# Designing a minibinder for a DUF1893 protein

The target is a DUF1893 domain-containing protein from a Thermoanaerobacterales bacterium.

Target sequence: MSDLEIATKHLIRHGLSIVIVKKGKIIAEDKGKGISPLLGIIDKLGDELSNASLADKVLGKAAVALSLDVGIKRLYGNIVSENAIDYVNTYGDKNIRIEAETVVPFIKNQNQTDMCPVEKLALKLDNINVIKFELRNFLDDKEKCLT

Starting binder: DDDVEDALRRLARQLEGLLESLGFSKYTIDVEDGRIRVRVWLPEGSEDGPRKIKLFEEIVIALARRVDRIRQ

In silico complex, binder last:
Amino acid sequence: MSDLEIATKHLIRHGLSIVIVKKGKIIAEDKGKGISPLLGIIDKLGDELSNASLADKVLGKAAVALSLDVGIKRLYGNIVSENAIDYVNTYGDKNIRIEAETVVPFIKNQNQTDMCPVEKLALKLDNINVIKFELRNFLDDKEKCLT
Amino acid sequence: DDDVEDALRRLARQLEGLLESLGFSKYTIDVEDGRIRVRVWLPEGSEDGPRKIKLFEEIVIALARRVDRIRQ
Repeated sequence: MSDLEIATKHLIRHGLSIVIVKKGKIIAEDKGKGISPLLGIIDKLGDELSNASLADKVLGKAAVALSLDVGIKRLYGNIVSENAIDYVNTYGDKNIRIEAETVVPFIKNQNQTDMCPVEKLALKLDNINVIKFELRNFLDDKEKCLT
Repeated sequence: DDDVEDALRRLARQLEGLLESLGFSKYTIDVEDGRIRVRVWLPEGSEDGPRKIKLFEEIVIALARRVDRIRQ
């Protein structure tokens, strides 16, 4: 059973939002919503994520760009946006593989009324450092509003 | 006014870091009169030219969004 199969089955069995597997072992998991769980895992594990496999409930363009940047090679999403697939096809190398249960044009917000803010933020941006620059600003604003 | 100017100067420092990380070696960033102006110079005939033009367009998109948030 591949690392991606392990991650995918664990995600589904336990109702998680993200699972990362490397060398047959689960090295991260979370139930949190949005982009924050992935960002937290990247902050904590850094280079340990290289060549890992990631299963996620929802994969948009920003999540895929962040994943590729840290060396994740195999991705599964229960829902994957066309924006995310286009990014992999354009900027991924031949060893990158993304699988989807369902492909959608774009990731919607929680209320299903508009595009997800993080998906919208990543539109027109392809460079990972510009995407990160925008994500930092987005998250800083949320922290200020929480207090 | 002073709050906007301070925020734009902080943005200018962040933008400096971004430009360096993207390999821009010759640029100016000016904050004056509640505005921020960014200029970059690209070597003529460089194989990197088209790529750096695209990068600068992305930077302009990000910058415009930041300035809008700072002013409102």

Every structure here is modelled, and every statement about binding is a prediction from those models, not a measurement.

## Step 1: L55T

Does the L55T variant outperform the starting design? No, its predicted binding is far weaker. Leu55, in the binder's second helix, rests against target Asn127, and with threonine the model finds no reliable binding arrangement. The shorter, more polar side chain probably covers this loop residue less well. The starting design remains the current lead.

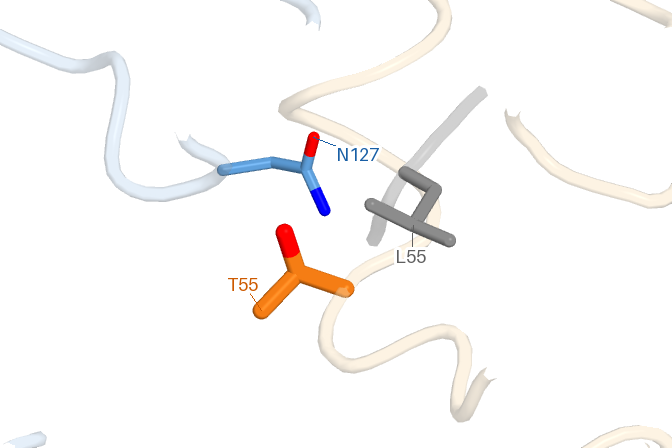
L55T beside target Asn127, overlaid on the earlier pose, with the old side chain gray, the new one orange and target residues blue. These views use one predicted model apiece and draw its polar contacts as dashes; the description keeps to bonds found in a majority of the models.

## Step 2: L22T

What is the verdict on L22T? Favourable: predicted binding improves greatly, and this becomes the current lead. Leu22, in the binder's first helix, packs against target Asn129, whereas Thr22 only grazes Asn127, Asn129 and Val130. Binder Leu18 gains contact with target Val130, while binder Arg69 loses its salt bridge to Asp141. A smaller residue may let the helix settle better, though the contacts hardly explain so large a gain.

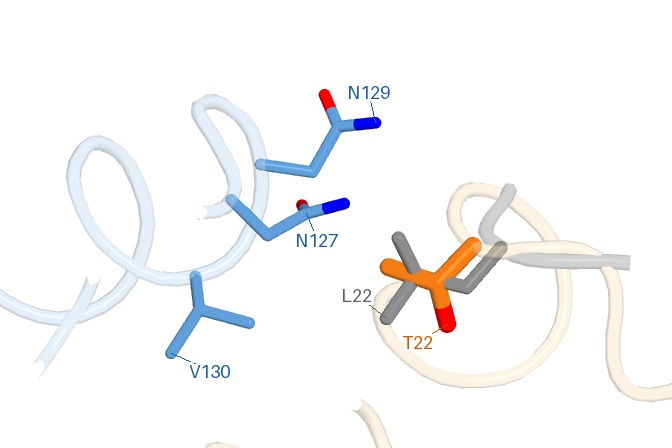
L22T with target Asn127, Asn129 and Val130.

## Step 3: L55T and R66Q

Do L55T and R66Q impair binding? Yes, severely, by prediction, and no convincing complex forms. In the current lead, second-helix Arg66 packs against and hydrogen-bonds to target Phe133 and Asn137, and makes a salt bridge with Glu134. Glutamine lacks the charge for that bridge, but L55T was damaging alone, so the cost of R66Q is unknown.

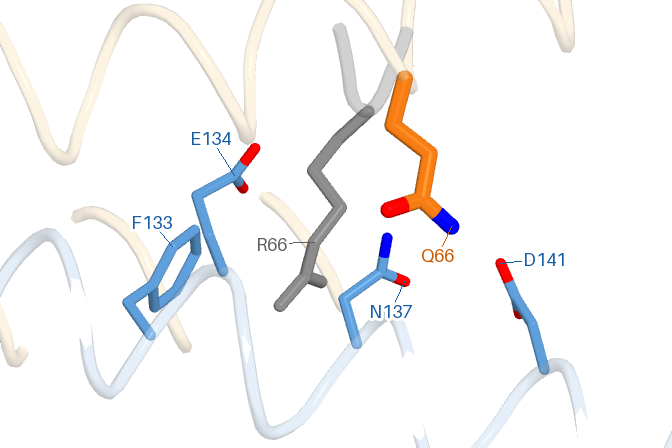
R66Q overlaid on the earlier pose, with target Phe133, Glu134, Asn137 and Asp141.

## Step 4: E58D

How would you characterise the outcome of E58D? Predicted binding is greatly impaired. Glu58, in the binder's second helix, hydrogen-bonds to the backbone of target Asp126 and Asn127 and packs against Leu125, Asp126 and Val130, despite lying near Asp126's like charge.

Aspartate keeps those hydrogen bonds and avoids the close charge, but stops packing against Asp126, and binder Ile61 loses target Lys124. Although binder Thr22 now packs against Asn129 and Arg69 regains its bridge, the variant is dropped. Glutamate's extra carbon may set the right spacing from the loop.

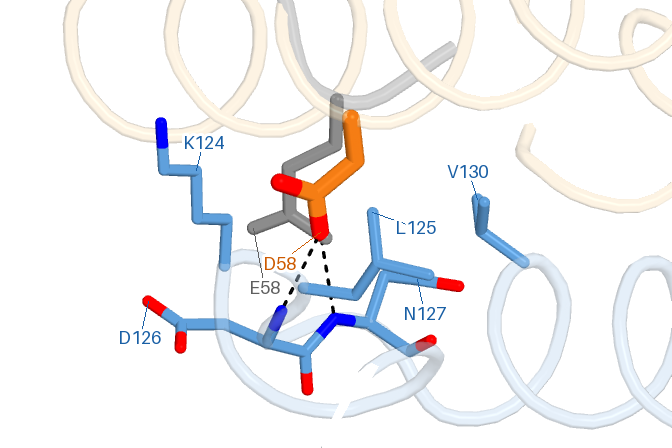
E58D with target Lys124, Leu125, Asp126, Asn127 and Val130.

## Step 5: E58T, R65M and R66H

What do E58T, R65M and R66H do to affinity? They are predicted to reduce it sharply, leaving the binder's placement uncertain. Binder Arg65 normally hydrogen-bonds to the backbone of target Leu121 and pairs with Glu134, which methionine cannot reproduce. Glu58 and Arg66 are replaced too, so no single mutation can be blamed.

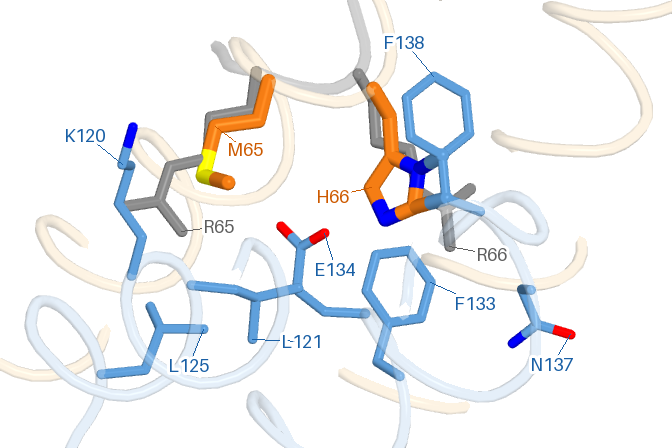
R66H and R65M with nearby target residues, including Leu121, Phe133, Glu134 and Asn137.

## Step 6: A62V and R69H

Does the variant with A62V and R69H outperform the current lead? Yes, it is predicted to bind better, and both mutations are carried forward. In the second helix, Ala62 touches target Phe133 and Glu134; valine also reaches Leu125 and Val130, plausibly filling a hydrophobic gap. His69 packs against and hydrogen-bonds to target Asp141, which Arg69 only brushed. Binder Arg66 leaves Phe133 and gains a salt bridge to Asp141. This step cannot divide the credit between the mutations.

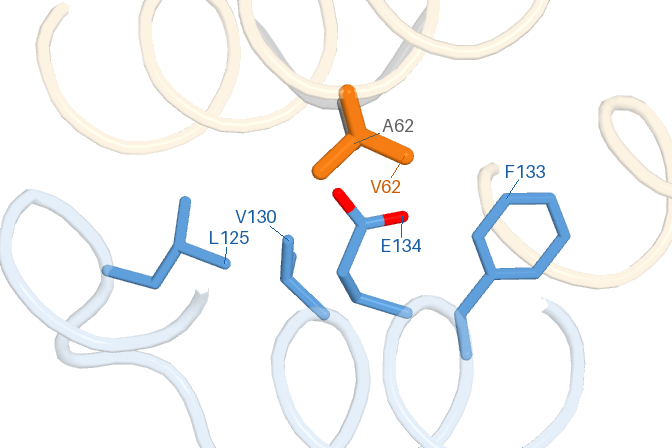
A62V with target Leu125, Val130, Phe133 and Glu134.

## Step 7: E58W and R66E

What is the verdict on E58W and R66E? Unfavourable, with far weaker predicted binding and no dependable docking. Tryptophan puts a bulky ring where binder Glu58 accepts hydrogen bonds from the target loop, and Glu66 would face target Asp141 with a like charge. Either could be responsible.

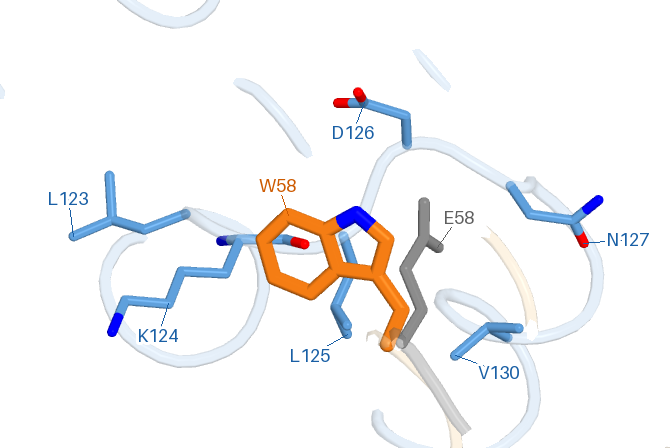
E58W overlaid on the earlier pose, with target residues Leu123 through Asn127 and Val130.

## Step 8: L55T

Does L55T impair binding now that the binder carries Thr22, Val62 and His69? Yes, the predicted loss is again large, and the model cannot place the binder with confidence. Gains elsewhere apparently do not replace Leu55's packing against target Asn127.

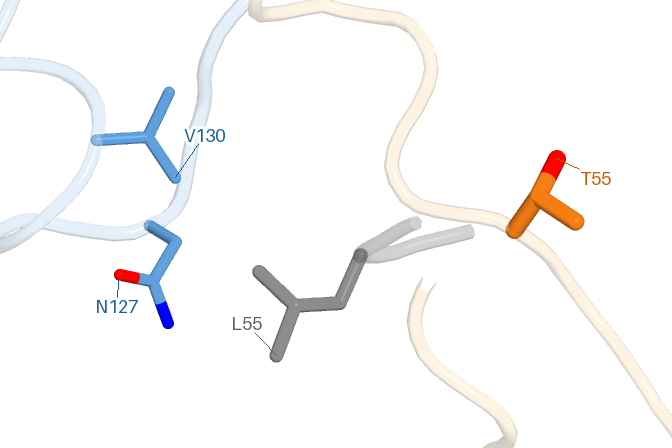
L55T overlaid on the earlier pose, with target Asn127 and Val130.

## Step 9: E58R

How would you characterise the outcome of E58R? Predicted binding is badly impaired, with no trustworthy arrangement of the two chains. A positive charge beside target Asp126 might look attractive, but arginine cannot accept hydrogen bonds from the loop's backbone as binder Glu58 does. That fit seems to matter more than matching charges.

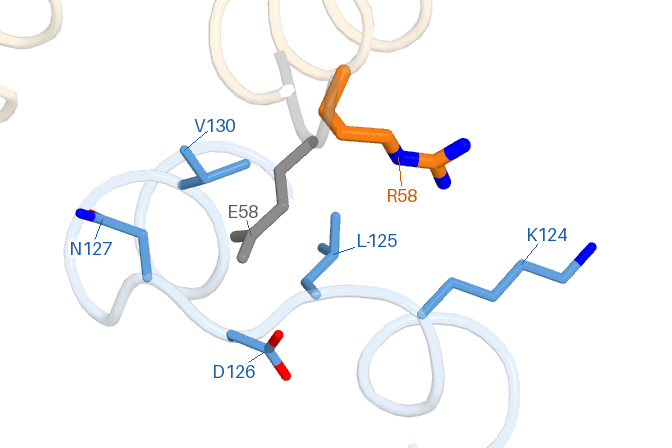
E58R with target Lys124, Leu125, Asp126, Asn127 and Val130.

## Step 10: E16R, S21E and W41E

What do E16R, S21E and W41E do to affinity? They are predicted to raise it, and all three enter the current lead. In the first helix, Glu21 keeps Ser21's backbone hydrogen bond to target Asn129 and adds packing against it. Binder positions 16, in the same helix, and 41, in the second strand, make no lasting target contact before or after. The new packing may help, but indirect effects of the other two mutations cannot be excluded.

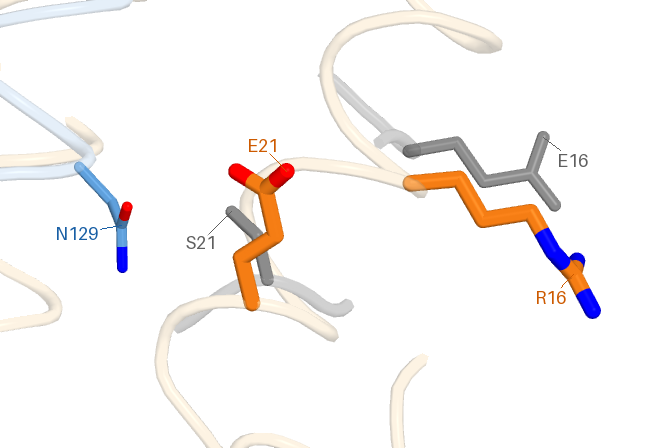
S21E and E16R, with target Asn129.

## Step 11: E58L, V62A and R66Q

Does the variant with E58L, V62A and R66Q outperform the current lead? No, it is predicted to fall far short, and no credible complex emerges. It removes Glu58's hydrogen-bonding group, shrinks the side chain facing target Leu125, and takes away the charge that pairs with target Asp141. These effects cannot be separated here.

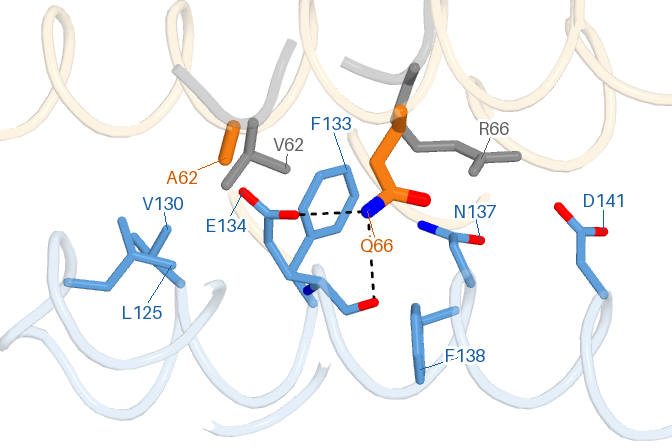
R66Q and V62A with nearby target residues, including Leu125, Phe133, Glu134, Asn137 and Asp141.

## Step 12: H69R

What is the verdict on H69R? Neutral: predicted binding is about the same, so His69 stays. Arginine keeps the packing against target Asp141 and adds a salt bridge, while binder Glu21 loses its backbone hydrogen bond to Asn129. Since either residue serves here, A62V is the likelier source of the gain in step 6.

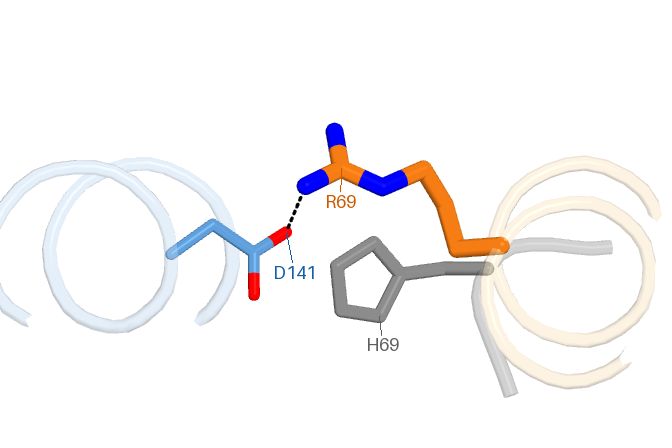
H69R with target Asp141.

## Step 13: G45S

Does G45S impair binding? No, predicted binding is left essentially intact. Position 45 lies in a binder loop, where neither glycine nor serine holds a target contact. The current lead keeps glycine.

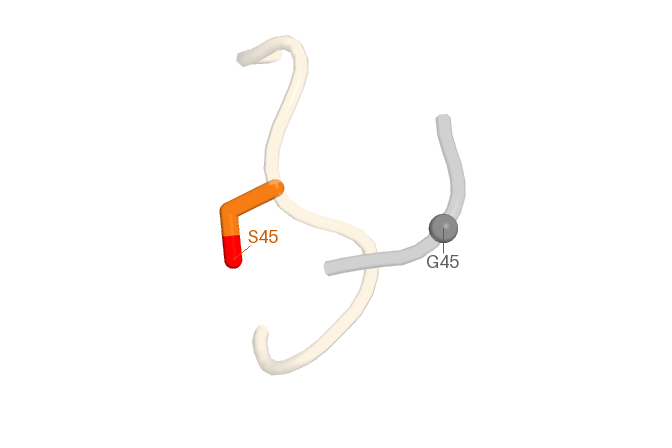
G45S with the old binder overlaid on the new pose and no target residue close enough to draw.

## Step 14: E21M, L55Q and R66H

How would you characterise the outcome of E21M, L55Q and R66H? Predicted binding is impaired, and the variant is set aside. Met21 preserves Glu21's contacts with target Asn129, but Gln55 only skims Asn127. His66 hydrogen-bonds to target Glu134 and Asn137 yet lacks arginine's bridge to Asp141, and binder His69 loses Asp141 too. The changes at 55 and 66 are the likelier causes, though neither is isolated.

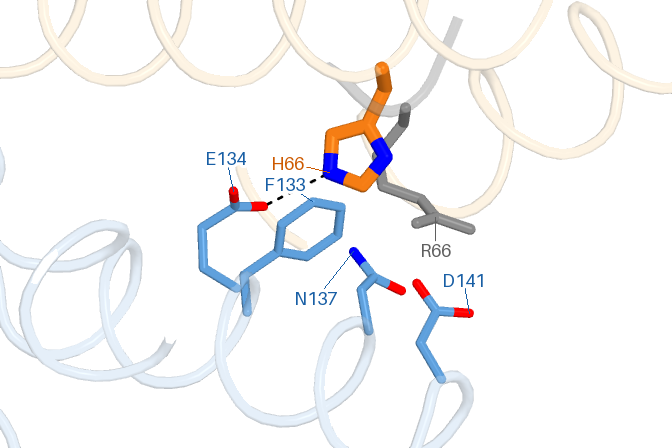
R66H with target Phe133, Glu134, Asn137 and Asp141.

## Step 15: L11M and R66G

What do L11M and R66G do to affinity? They are predicted to reduce it. First-helix Leu11 makes only a glancing contact with target Phe133, which methionine loses. Gly66 gives up both the packing against Asn137 and the bridge to Asp141, and binder His69 again loses Asp141. Glycine also tends to destabilise helices, so R66G is the stronger suspect.

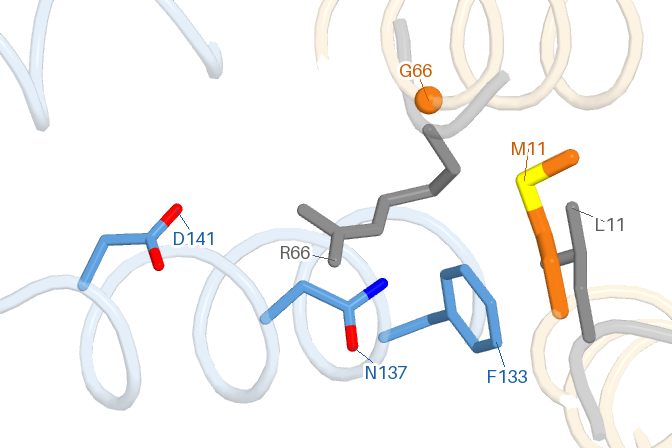
R66G and L11M with target Phe133, Asn137 and Asp141.

## Step 16: D68A

Does the D68A variant outperform the current lead? No, its predicted binding is on par, and Asp68 is retained. Although position 68 is in the binder's second helix, neither side chain engages the target steadily.

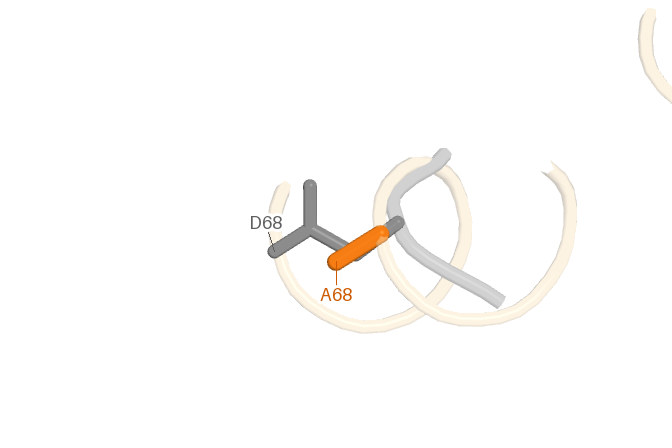
D68A, with no target residue close enough to draw.

## Step 17: E58L

What is the verdict on E58L alone? Unfavourable, with much weaker predicted binding and no reliable placement. Leucine could suit target Leu125 and Val130, but it cannot hydrogen-bond to the backbone of Asp126 and Asn127. With the aspartate result, this suggests that position 58 needs both a hydrogen-bond acceptor and glutamate's reach.

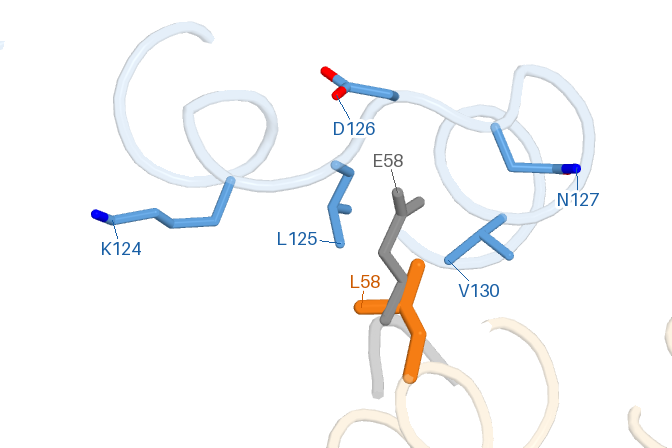
E58L with target Lys124, Leu125, Asp126, Asn127 and Val130.

## What this target wants from a binder

The best design comes from step 10 and carries E16R, S21E, L22T, W41E, A62V and R69H. It is predicted to bind far better than the starting design, with a confidently modelled interface.

Final binder: DDDVEDALRRLARQLRGLLEETGFSKYTIDVEDGRIRVRVELPEGSEDGPRKIKLFEEIVIVLARRVDHIRQ

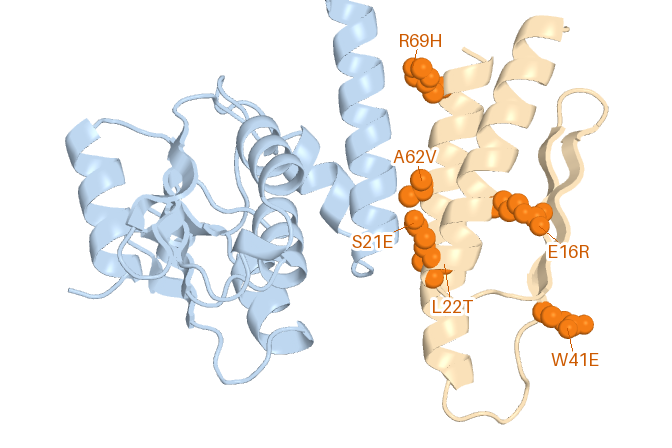
The final complex, with the target pale blue, the binder pale orange and side chains that differ from the start as orange spheres.

The predictions favour a binder whose second helix grips the target loop from Lys124 to Asn127 and the helix that follows. The clearest preferences are binder Glu58, hydrogen-bonded to the loop's backbone, and Leu55, packed against Asn127. Binder Lys54 pairs with target Asp126 and Ile61 touches Lys124, though neither was varied.

Further along, they favour a compact hydrophobic valine at binder position 62, against target Leu125 and Phe133. Arginines at 65 and 66 meet the acidic Glu134 and Asp141, although both were only changed alongside other mutations. Position 69 accepts histidine or arginine.

In the binder's first helix, threonine is favoured over leucine at 22. Leu18 covers target Asn129, Val130 and Phe133, with Gln14 against Phe133 and Glu21 against Asn129.

The predictions argue against shortening Glu58 or removing its carboxylate, even to relieve the like charge nearby, against threonine at 55, and more tentatively against giving up Arg66. The mutations tried at positions 45 and 68, which make no steady contact, bring no expected benefit.